Nanobody recognition of a Nocardioides barrel-like protein

A histidine stands on one strand of the target, flanked in sequence by an arginine and glutamates. It marks the site where a nanobody is modeled against this allene oxide cyclase barrel-like domain-containing protein from Nocardioides. All structures here are computed, and every effect on binding is a prediction, not a measurement.

Target sequence: MRATTHPTPTIRAALVLGATGLALGGAVAAPSAHAAGDPGTTTTREVGRLLECTGTWMRRPVIATVYENRGLVNEVVVQVGDGPREVSAAATRERRFVRDGRVRARLDLDGRSARLSGTAVRNGQRTPVHEERDHAGEHVVVDGVHRGLDTELALVWRGRGAALECTGFAFDLQVTRTPA

Starting nanobody: EVQLVESGGGLVQPGGSLTLSCAASGFTFRYRTVAWYRQAPGKKRELVAGITADGRTDYMDSVKGRFTISRDNAKNSVYLQMNSLRAEDTAVYYCATAYGSIYWLPRKPEDYNLWGQGTLVTVSS

Structure prediction before any mutation:
Amino acid sequence: MRATTHPTPTIRAALVLGATGLALGGAVAAPSAHAAGDPGTTTTREVGRLLECTGTWMRRPVIATVYENRGLVNEVVVQVGDGPREVSAAATRERRFVRDGRVRARLDLDGRSARLSGTAVRNGQRTPVHEERDHAGEHVVVDGVHRGLDTELALVWRGRGAALECTGFAFDLQVTRTPA
Amino acid sequence: EVQLVESGGGLVQPGGSLTLSCAASGFTFRYRTVAWYRQAPGKKRELVAGITADGRTDYMDSVKGRFTISRDNAKNSVYLQMNSLRAEDTAVYYCATAYGSIYWLPRKPEDYNLWGQGTLVTVSS
């Protein structure tokens, strides 16, 4: 039983506007070689993409997120609405949703098939990434790049389409952890 | 539906204990960093504790040694064990999750893309 006496608006998939670009991480299937000569140092490589999209379907707000990290997860989340009648769904699978610049996903949204489709193509923009912080007894360094994506995505549900505006990037990051 | 549901809040006396639970439905926690935030009346939401996808934990200074965060991926749940509760722990506690960040916790609330409704913890005599 929840003891909620002062409810706040909550409980929606929400866009992550980038934790200063960097808090995307996961275990990778093929860890990179450790930094030479440093006992206890580990290095992992993370390659993937994040799209955070918004739009309007029949005057209802839409949030859609595509998150892919090689060897870890491929996931799409969609929400339509922002009140008591909101609906949402997620899909995960082994094959990427974004291949060769094309985005294709199907979800069961409120018992009906919804399709997220379109393009997400590199646009040549690169943003260098460098962050360092101590966390959980380790010194963590993240180095790499975010690559800009031009997007043209739509959600089709119940025979109606919603064009989406997306922010997002492809990432290629090396994460190095050293005992602190 | 994709959601987080907190439970376990209530009224306790100072020095007491509670266990909060956060269950995910419609998606899996396995690849997610999960954090507990709290918000007392008139104050901003603040990070209390978090756990990365690979099990690394961090806590705000005032709760270290008293609170323990854990995850159970098989039950698709995260827990916050709260011991030695104090009046200043009174707040609505929220579960939140973000993509990525297996290696550290995002610190800003806007870095978390899915939030629960909250569960009220009141510590009072």
């Amino acid at each position: 039983m929840r003891a909620t006496t002062h409810p706040t608006p909550t409980i929606r998939a929400a866009l992550v506007l980038g934790a200063t670009g960097l808090a995307l991480g996961g275990a990778v299937a093929a860890p990179s070689a450790h930094a030479a000569g440093d006992p206890g140092t580990t290095t992992t490589r993370e390659v993937g993409r994040l799209l955070e999209c918004t739009g309007t379907w029949m005057r209802r707000p839409v949030i859609a997120t595509v998150y892919e990290n090689r060897g870890l997860v491929n996931e799409v989340v969609v929400q339509v609405g922002d009140g008591p009648r909101e609906v949402s769904a997620a899909a995960t699978r082994e094959r990427r949703f974004v291949r060769d610049g094309r985005v294709r996903a199907r979800l069961d949204l409120d018992g009906r098939s919804a399709r997220l489709s379109g393009t997400a193509v590199r646009n040549g923009q690169r943003t260098p990434v460098h962050e360092e912080r101590d966390h959980a007894g380790e010194h963590v360094v993240v180095d790499g790049v975010h690559r800009g994506l031009d997007t043209e995505l739509a959600l089709v549900w119940r025979g109606r389409g919603a064009a989406l505006e997306c922010t997002g990037f492809a990432f290629d990051l090396q994460v190095t952890r050293t005992p602190a | 539906e994709v959601q987080l549901v907190e439970s376990g809040g209530g009224l306790v006396q100072p020095g007491g204990s509670l266990t909060l639970s956060c269950a995910a439905s419609g998606f899996t926690f396995r690849y997610r960093t999960v954090a507990w935030y709290r918000q007392a009346p008139g104050k901003k939401r603040e990070l209390v504790a978090g756990i990365t996808a690979d099990g690394r934990t961090d806590y705000m200074d005032s709760v270290k040694g008293r609170f323990t965060i854990s995850r159970d991926n098989a039950k698709n749940s995260v827990y916050l064990q709260m011991n030695s509760l104090r009046a200043e722990d009174t707040a609505v506690y929220y579960c939140a999750t973000a993509y990525g960040s297996i290696y550290w916790l995002p610190r800003k609330p806007e870095d978390y893309n899915l939030w629960g409704q909250g569960t009220l913890v009141t510590v009072s005599s």

Numbering runs sequentially along each chain and follows no antibody scheme. At the start, the binder's CDR3 lays W104 against that histidine, H135, and Y99 against target T65 and Y67. Binder R32 in CDR1 and R56 in CDR2 form salt bridges with target E75 and E138, respectively. Every edit is to the binder, and each mutant is made from and compared with the running best, initially this design.

G100→Y + L114→Y, both in CDR3, is predicted to weaken binding. The glycine only grazes target Y67, whereas its replacement lies against G21 and L22; position 114 trades a faint contact with target I11 for one with V77. The binder shifts and its E1 loses target V87 and S88, which may outweigh the new packing.

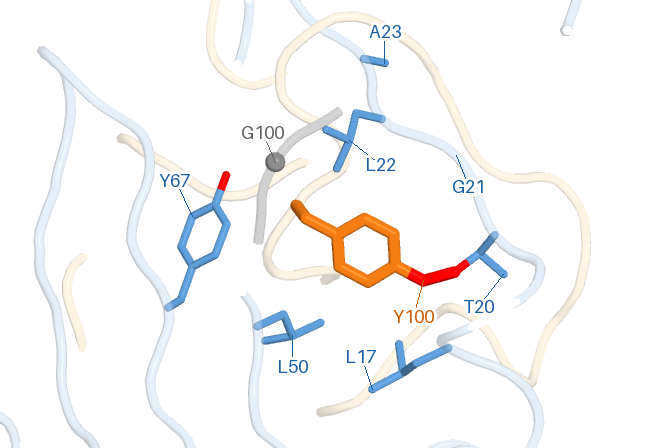
G100→Y is shown near target G21, L22 and Y67, with the old side chain gray, the new one orange and target residues blue. Dashes in these pictures mark polar contacts in a single prediction; the text counts only contacts that most of the models share.

I102→A in CDR3 is expected to enhance affinity. Isoleucine hardly reaches target L72 and R177, while alanine, in a shifted pose, makes a main-chain hydrogen bond to the backbone of target L24. Shedding underused bulk may let the loop settle more favorably. This mutant becomes the running best.

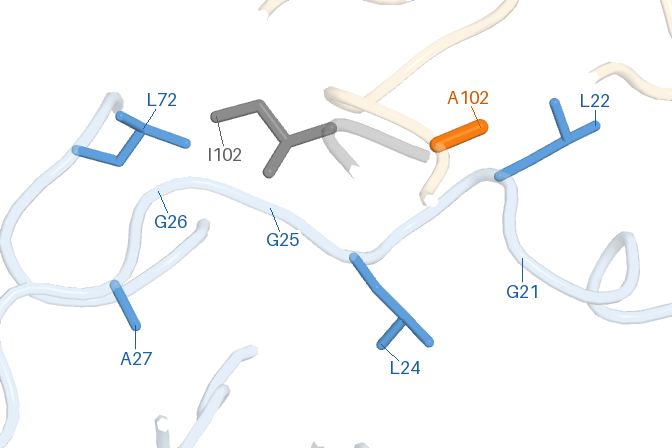
I102→A is shown with target L22, L24 and L72.

With P106→A in CDR3, predicted binding is unchanged. Neither residue keeps a lasting target contact. The backbones of binder Y103 and L105 gain hydrogen bonds to target R177 and R133 without evident benefit, and proline stays.

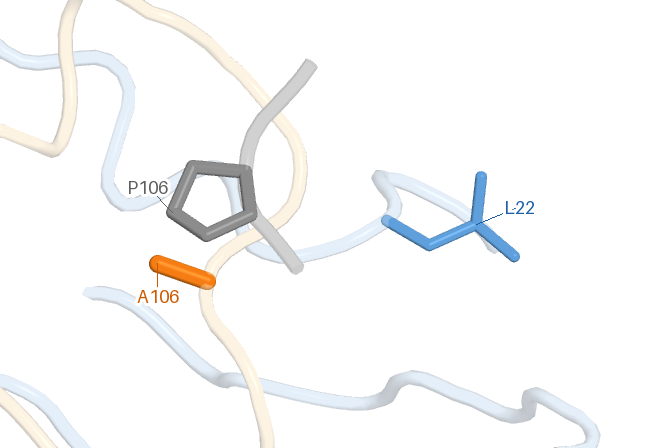
P106→A appears beside target L22.

R56→S + W104→V is expected to reduce affinity. Serine gives up the CDR2 salt bridge to target E138. In CDR3, tryptophan spans target E131, R133, H135, V140 and V142, but valine rests only on R133. Either loss could matter, and this mutant cannot separate them.

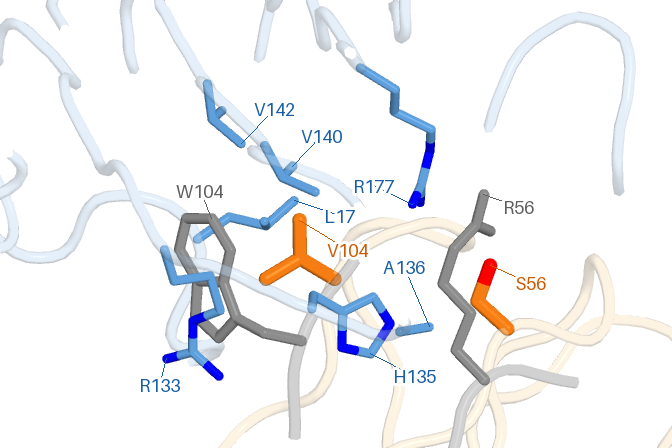
R56→S + W104→V is shown with target R133, H135, A136 and R177.

Y112→L in CDR3 leaves predicted affinity about the same. Both side chains merely brush target R12, suggesting that the ring contributes little to the interface. The edit is not kept.

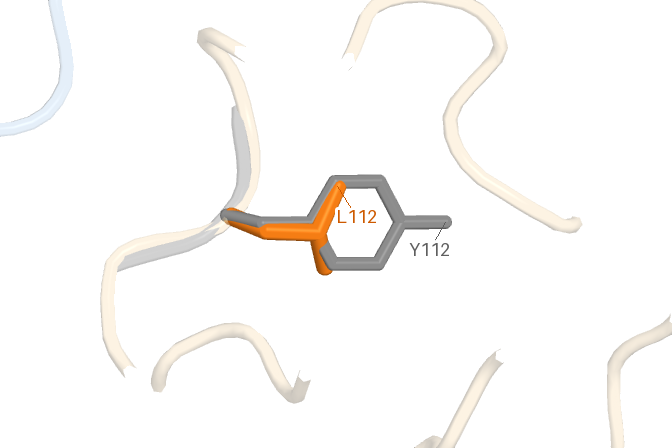
Y112→L is shown with no target residue near enough to draw.

The F27→K + Y103→T mutant is predicted to bind far more weakly. In CDR1, lysine replaces glancing contacts at target E75 and A90 with a salt bridge to E52. In CDR3, tyrosine's packing against target L24 and V175 gives way to hydrogen bonds with E46 and R177. These bonds belong to a different pose, so they cannot be read as additions to the old interface.

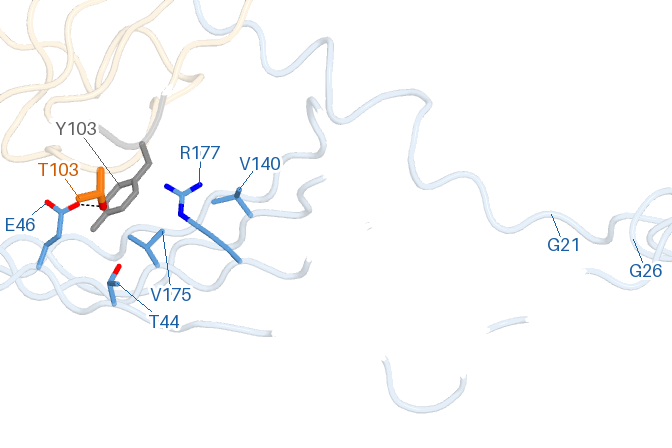
Y103→T appears among target E46, V175 and R177.

G100→S makes no appreciable difference to predicted binding. Glycine skims target A23, L24 and Y67, and serine skims only Y67. A small side chain seems tolerated here, though glycine is retained.

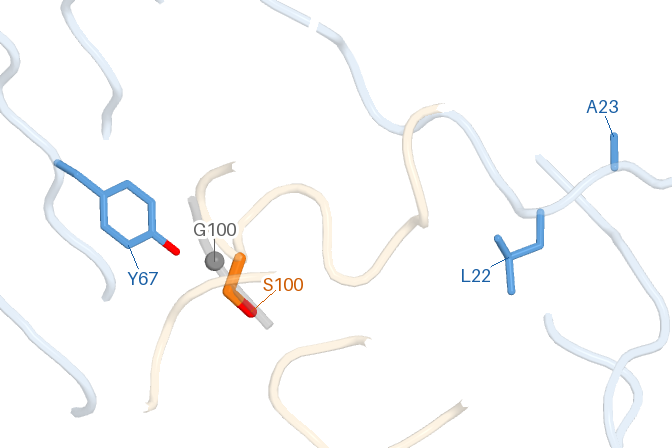
G100→S is shown near target L22, A23 and Y67.

For A102→I + W104→T, predicted affinity is lower. The restored isoleucine meets target E46 but lacks the backbone bond to L24, and threonine keeps only R133 from the target patch that tryptophan covers. Undoing the earlier gain plausibly contributes, leaving threonine's share uncertain.

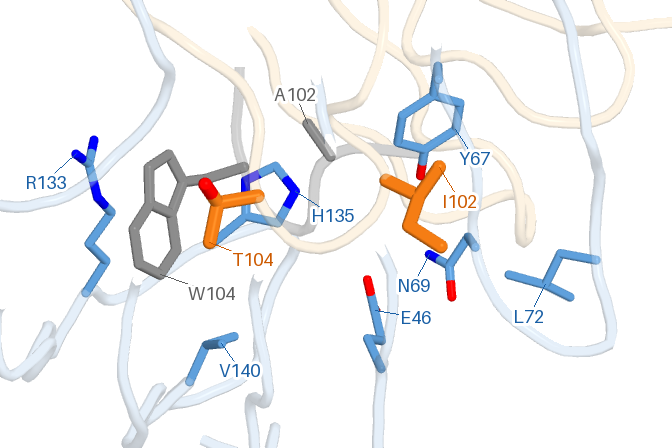
A102→I + W104→T is shown with target E46, R133 and H135.

After W104→V + N113→A, both in CDR3, predicted binding is essentially unchanged. Valine leaves the tryptophan's patch for target V175, while alanine preserves the main-chain bond from position 113 to target R12. As the pose shifts, binder A102 bonds to target E46 and binder Y103 moves from V175 to T44 and L72. This rearrangement may compensate for the missing ring. Neither edit is carried forward.

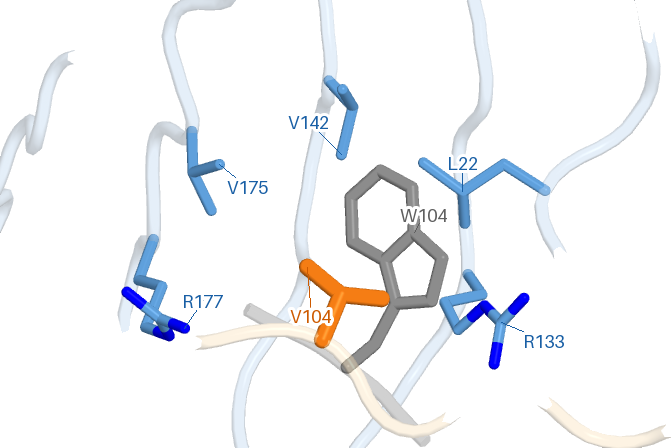
W104→V is shown near target R133, V142 and V175, with the old binder overlaid on the new pose.

W104→N is predicted to weaken binding greatly. A hydrogen bond to target R133 replaces the broad contact across H135 and its neighbors. Binder Y103 again moves to target T44 and L72, so that movement alone is no rescue. Small, polar asparagine probably covers the target's nonpolar surface less well than tryptophan or even valine.

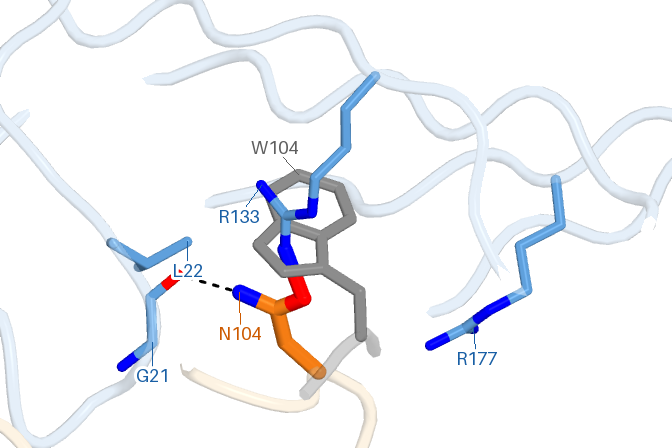
W104→N appears near target R133 and R177, with the old binder superimposed on the new pose.

Predicted affinity is much lower with Y103→F. Tyrosine lies against target L24 and V175, whereas phenylalanine sits against E46 and bonds to it through the backbone. Only a hydroxyl is removed, and it may help position the ring, although no hydrogen bond from it explains so large a loss.

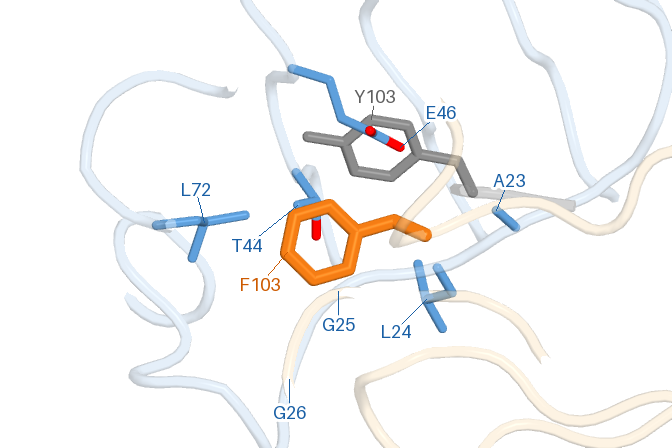
Y103→F is shown near target L24, T44 and E46, with the old binder overlaid on the new pose.

N113→Y is expected to reduce affinity. The backbone bond to target R12 persists, as it does with alanine, so the contacts leave this result unexplained.

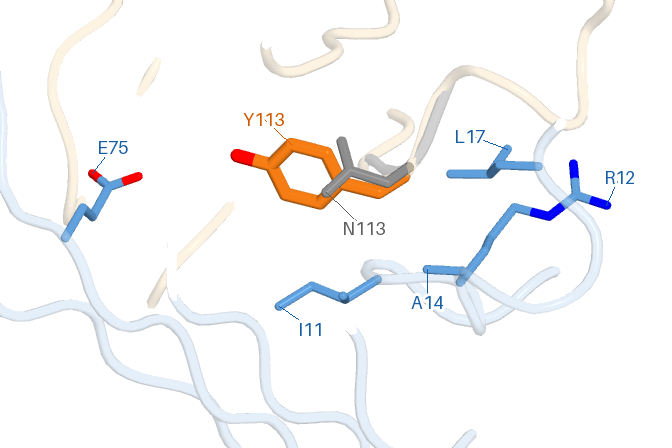
N113→Y appears with target I11, R12 and A14.

The P106→Y mutant is predicted to bind much more weakly. Neither side chain steadily engages the target, but the pose shifts. Since alanine is tolerated here, a bulky ring may disturb the shape or placement of CDR3.

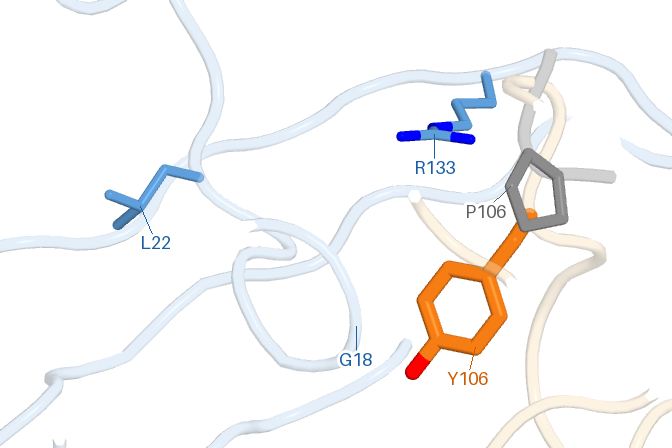
P106→Y is shown near target G18, L22 and R133.

With Y31→I + D111→Y, predicted binding holds level. In CDR1, isoleucine keeps target V73 and adds Y67 but loses the packing and hydrogen bond at L72. In CDR3, tyrosine settles against target L15 and L17, where aspartate only grazes L22. Gains and losses may cancel, and the running best stands.

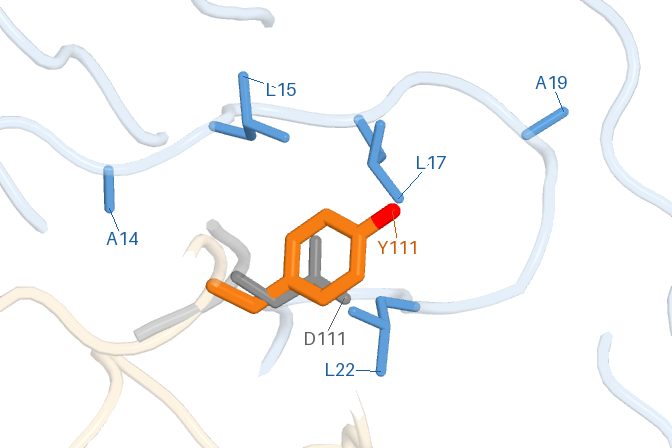
D111→Y appears beside target L15, L17 and L22.

Y99→H + L105→Q, both in CDR3, is predicted to strengthen binding. Histidine keeps tyrosine's contacts with target T65 and Y67. Leucine only skims target R133 and H135, whereas glutamine bonds to R133 through its backbone; the backbone of binder G100 also gains a bond to target Y67. The benefit may come from better seating of the loop, though neither edit can be credited alone. Both join the running best.

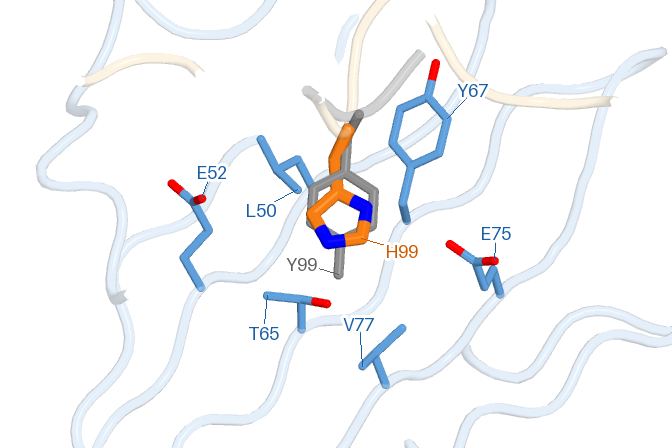
Y99→H is shown with target T65, Y67 and E75.

Predicted binding is reduced by W104→Y + Q105→L. Tyrosine retains target E131, R133 and H135 and hydrogen-bonds to E131, but misses V140 and V142. Leucine rests on target H135 without the backbone bond to R133, and binder S101 loses its bond to target E46. Both the lost nonpolar coverage and the lost bonds may contribute.

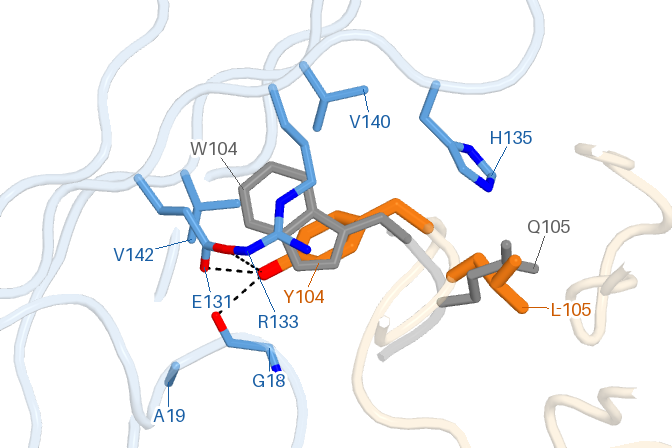
W104→Y + Q105→L appears among target E131, R133, H135, V140 and V142.

The overall best carries Y99→H + I102→A + L105→Q. Its interface is modeled with confidence, and it is predicted to bind far more tightly than the starting nanobody.

Final sequence: EVQLVESGGGLVQPGGSLTLSCAASGFTFRYRTVAWYRQAPGKKRELVAGITADGRTDYMDSVKGRFTISRDNAKNSVYLQMNSLRAEDTAVYYCATAHGSAYWQPRKPEDYNLWGQGTLVTVSS

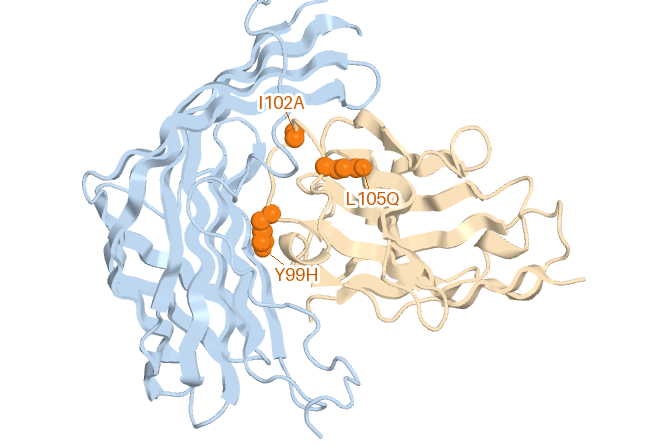
The final complex has the target in pale blue, the binder in pale orange and the side chains changed from the start as orange spheres.

Against this target, the predictions favor an interface carried mainly by CDR3. Binder position 103 prefers tyrosine, which in the final model meets target L22, E46, V142, L173 and V175. Position 104 suits tryptophan, broad enough to reach from target H135 to V140 and V142, although valine holds level when paired with A113. Around these rings, the favored choices are a small residue at 102 and H99 together with Q105, changes accompanied by new backbone hydrogen bonds. Binder R32 and R56 supply positive partners for target E75 and E138, while binder E1 and V2 lie along the strand around target S88.

The predictions argue against phenylalanine at binder position 103, asparagine at 104, and tyrosine at 106 or 113. They also caution against trading broad packing for a new polar contact, especially when the pose moves with it.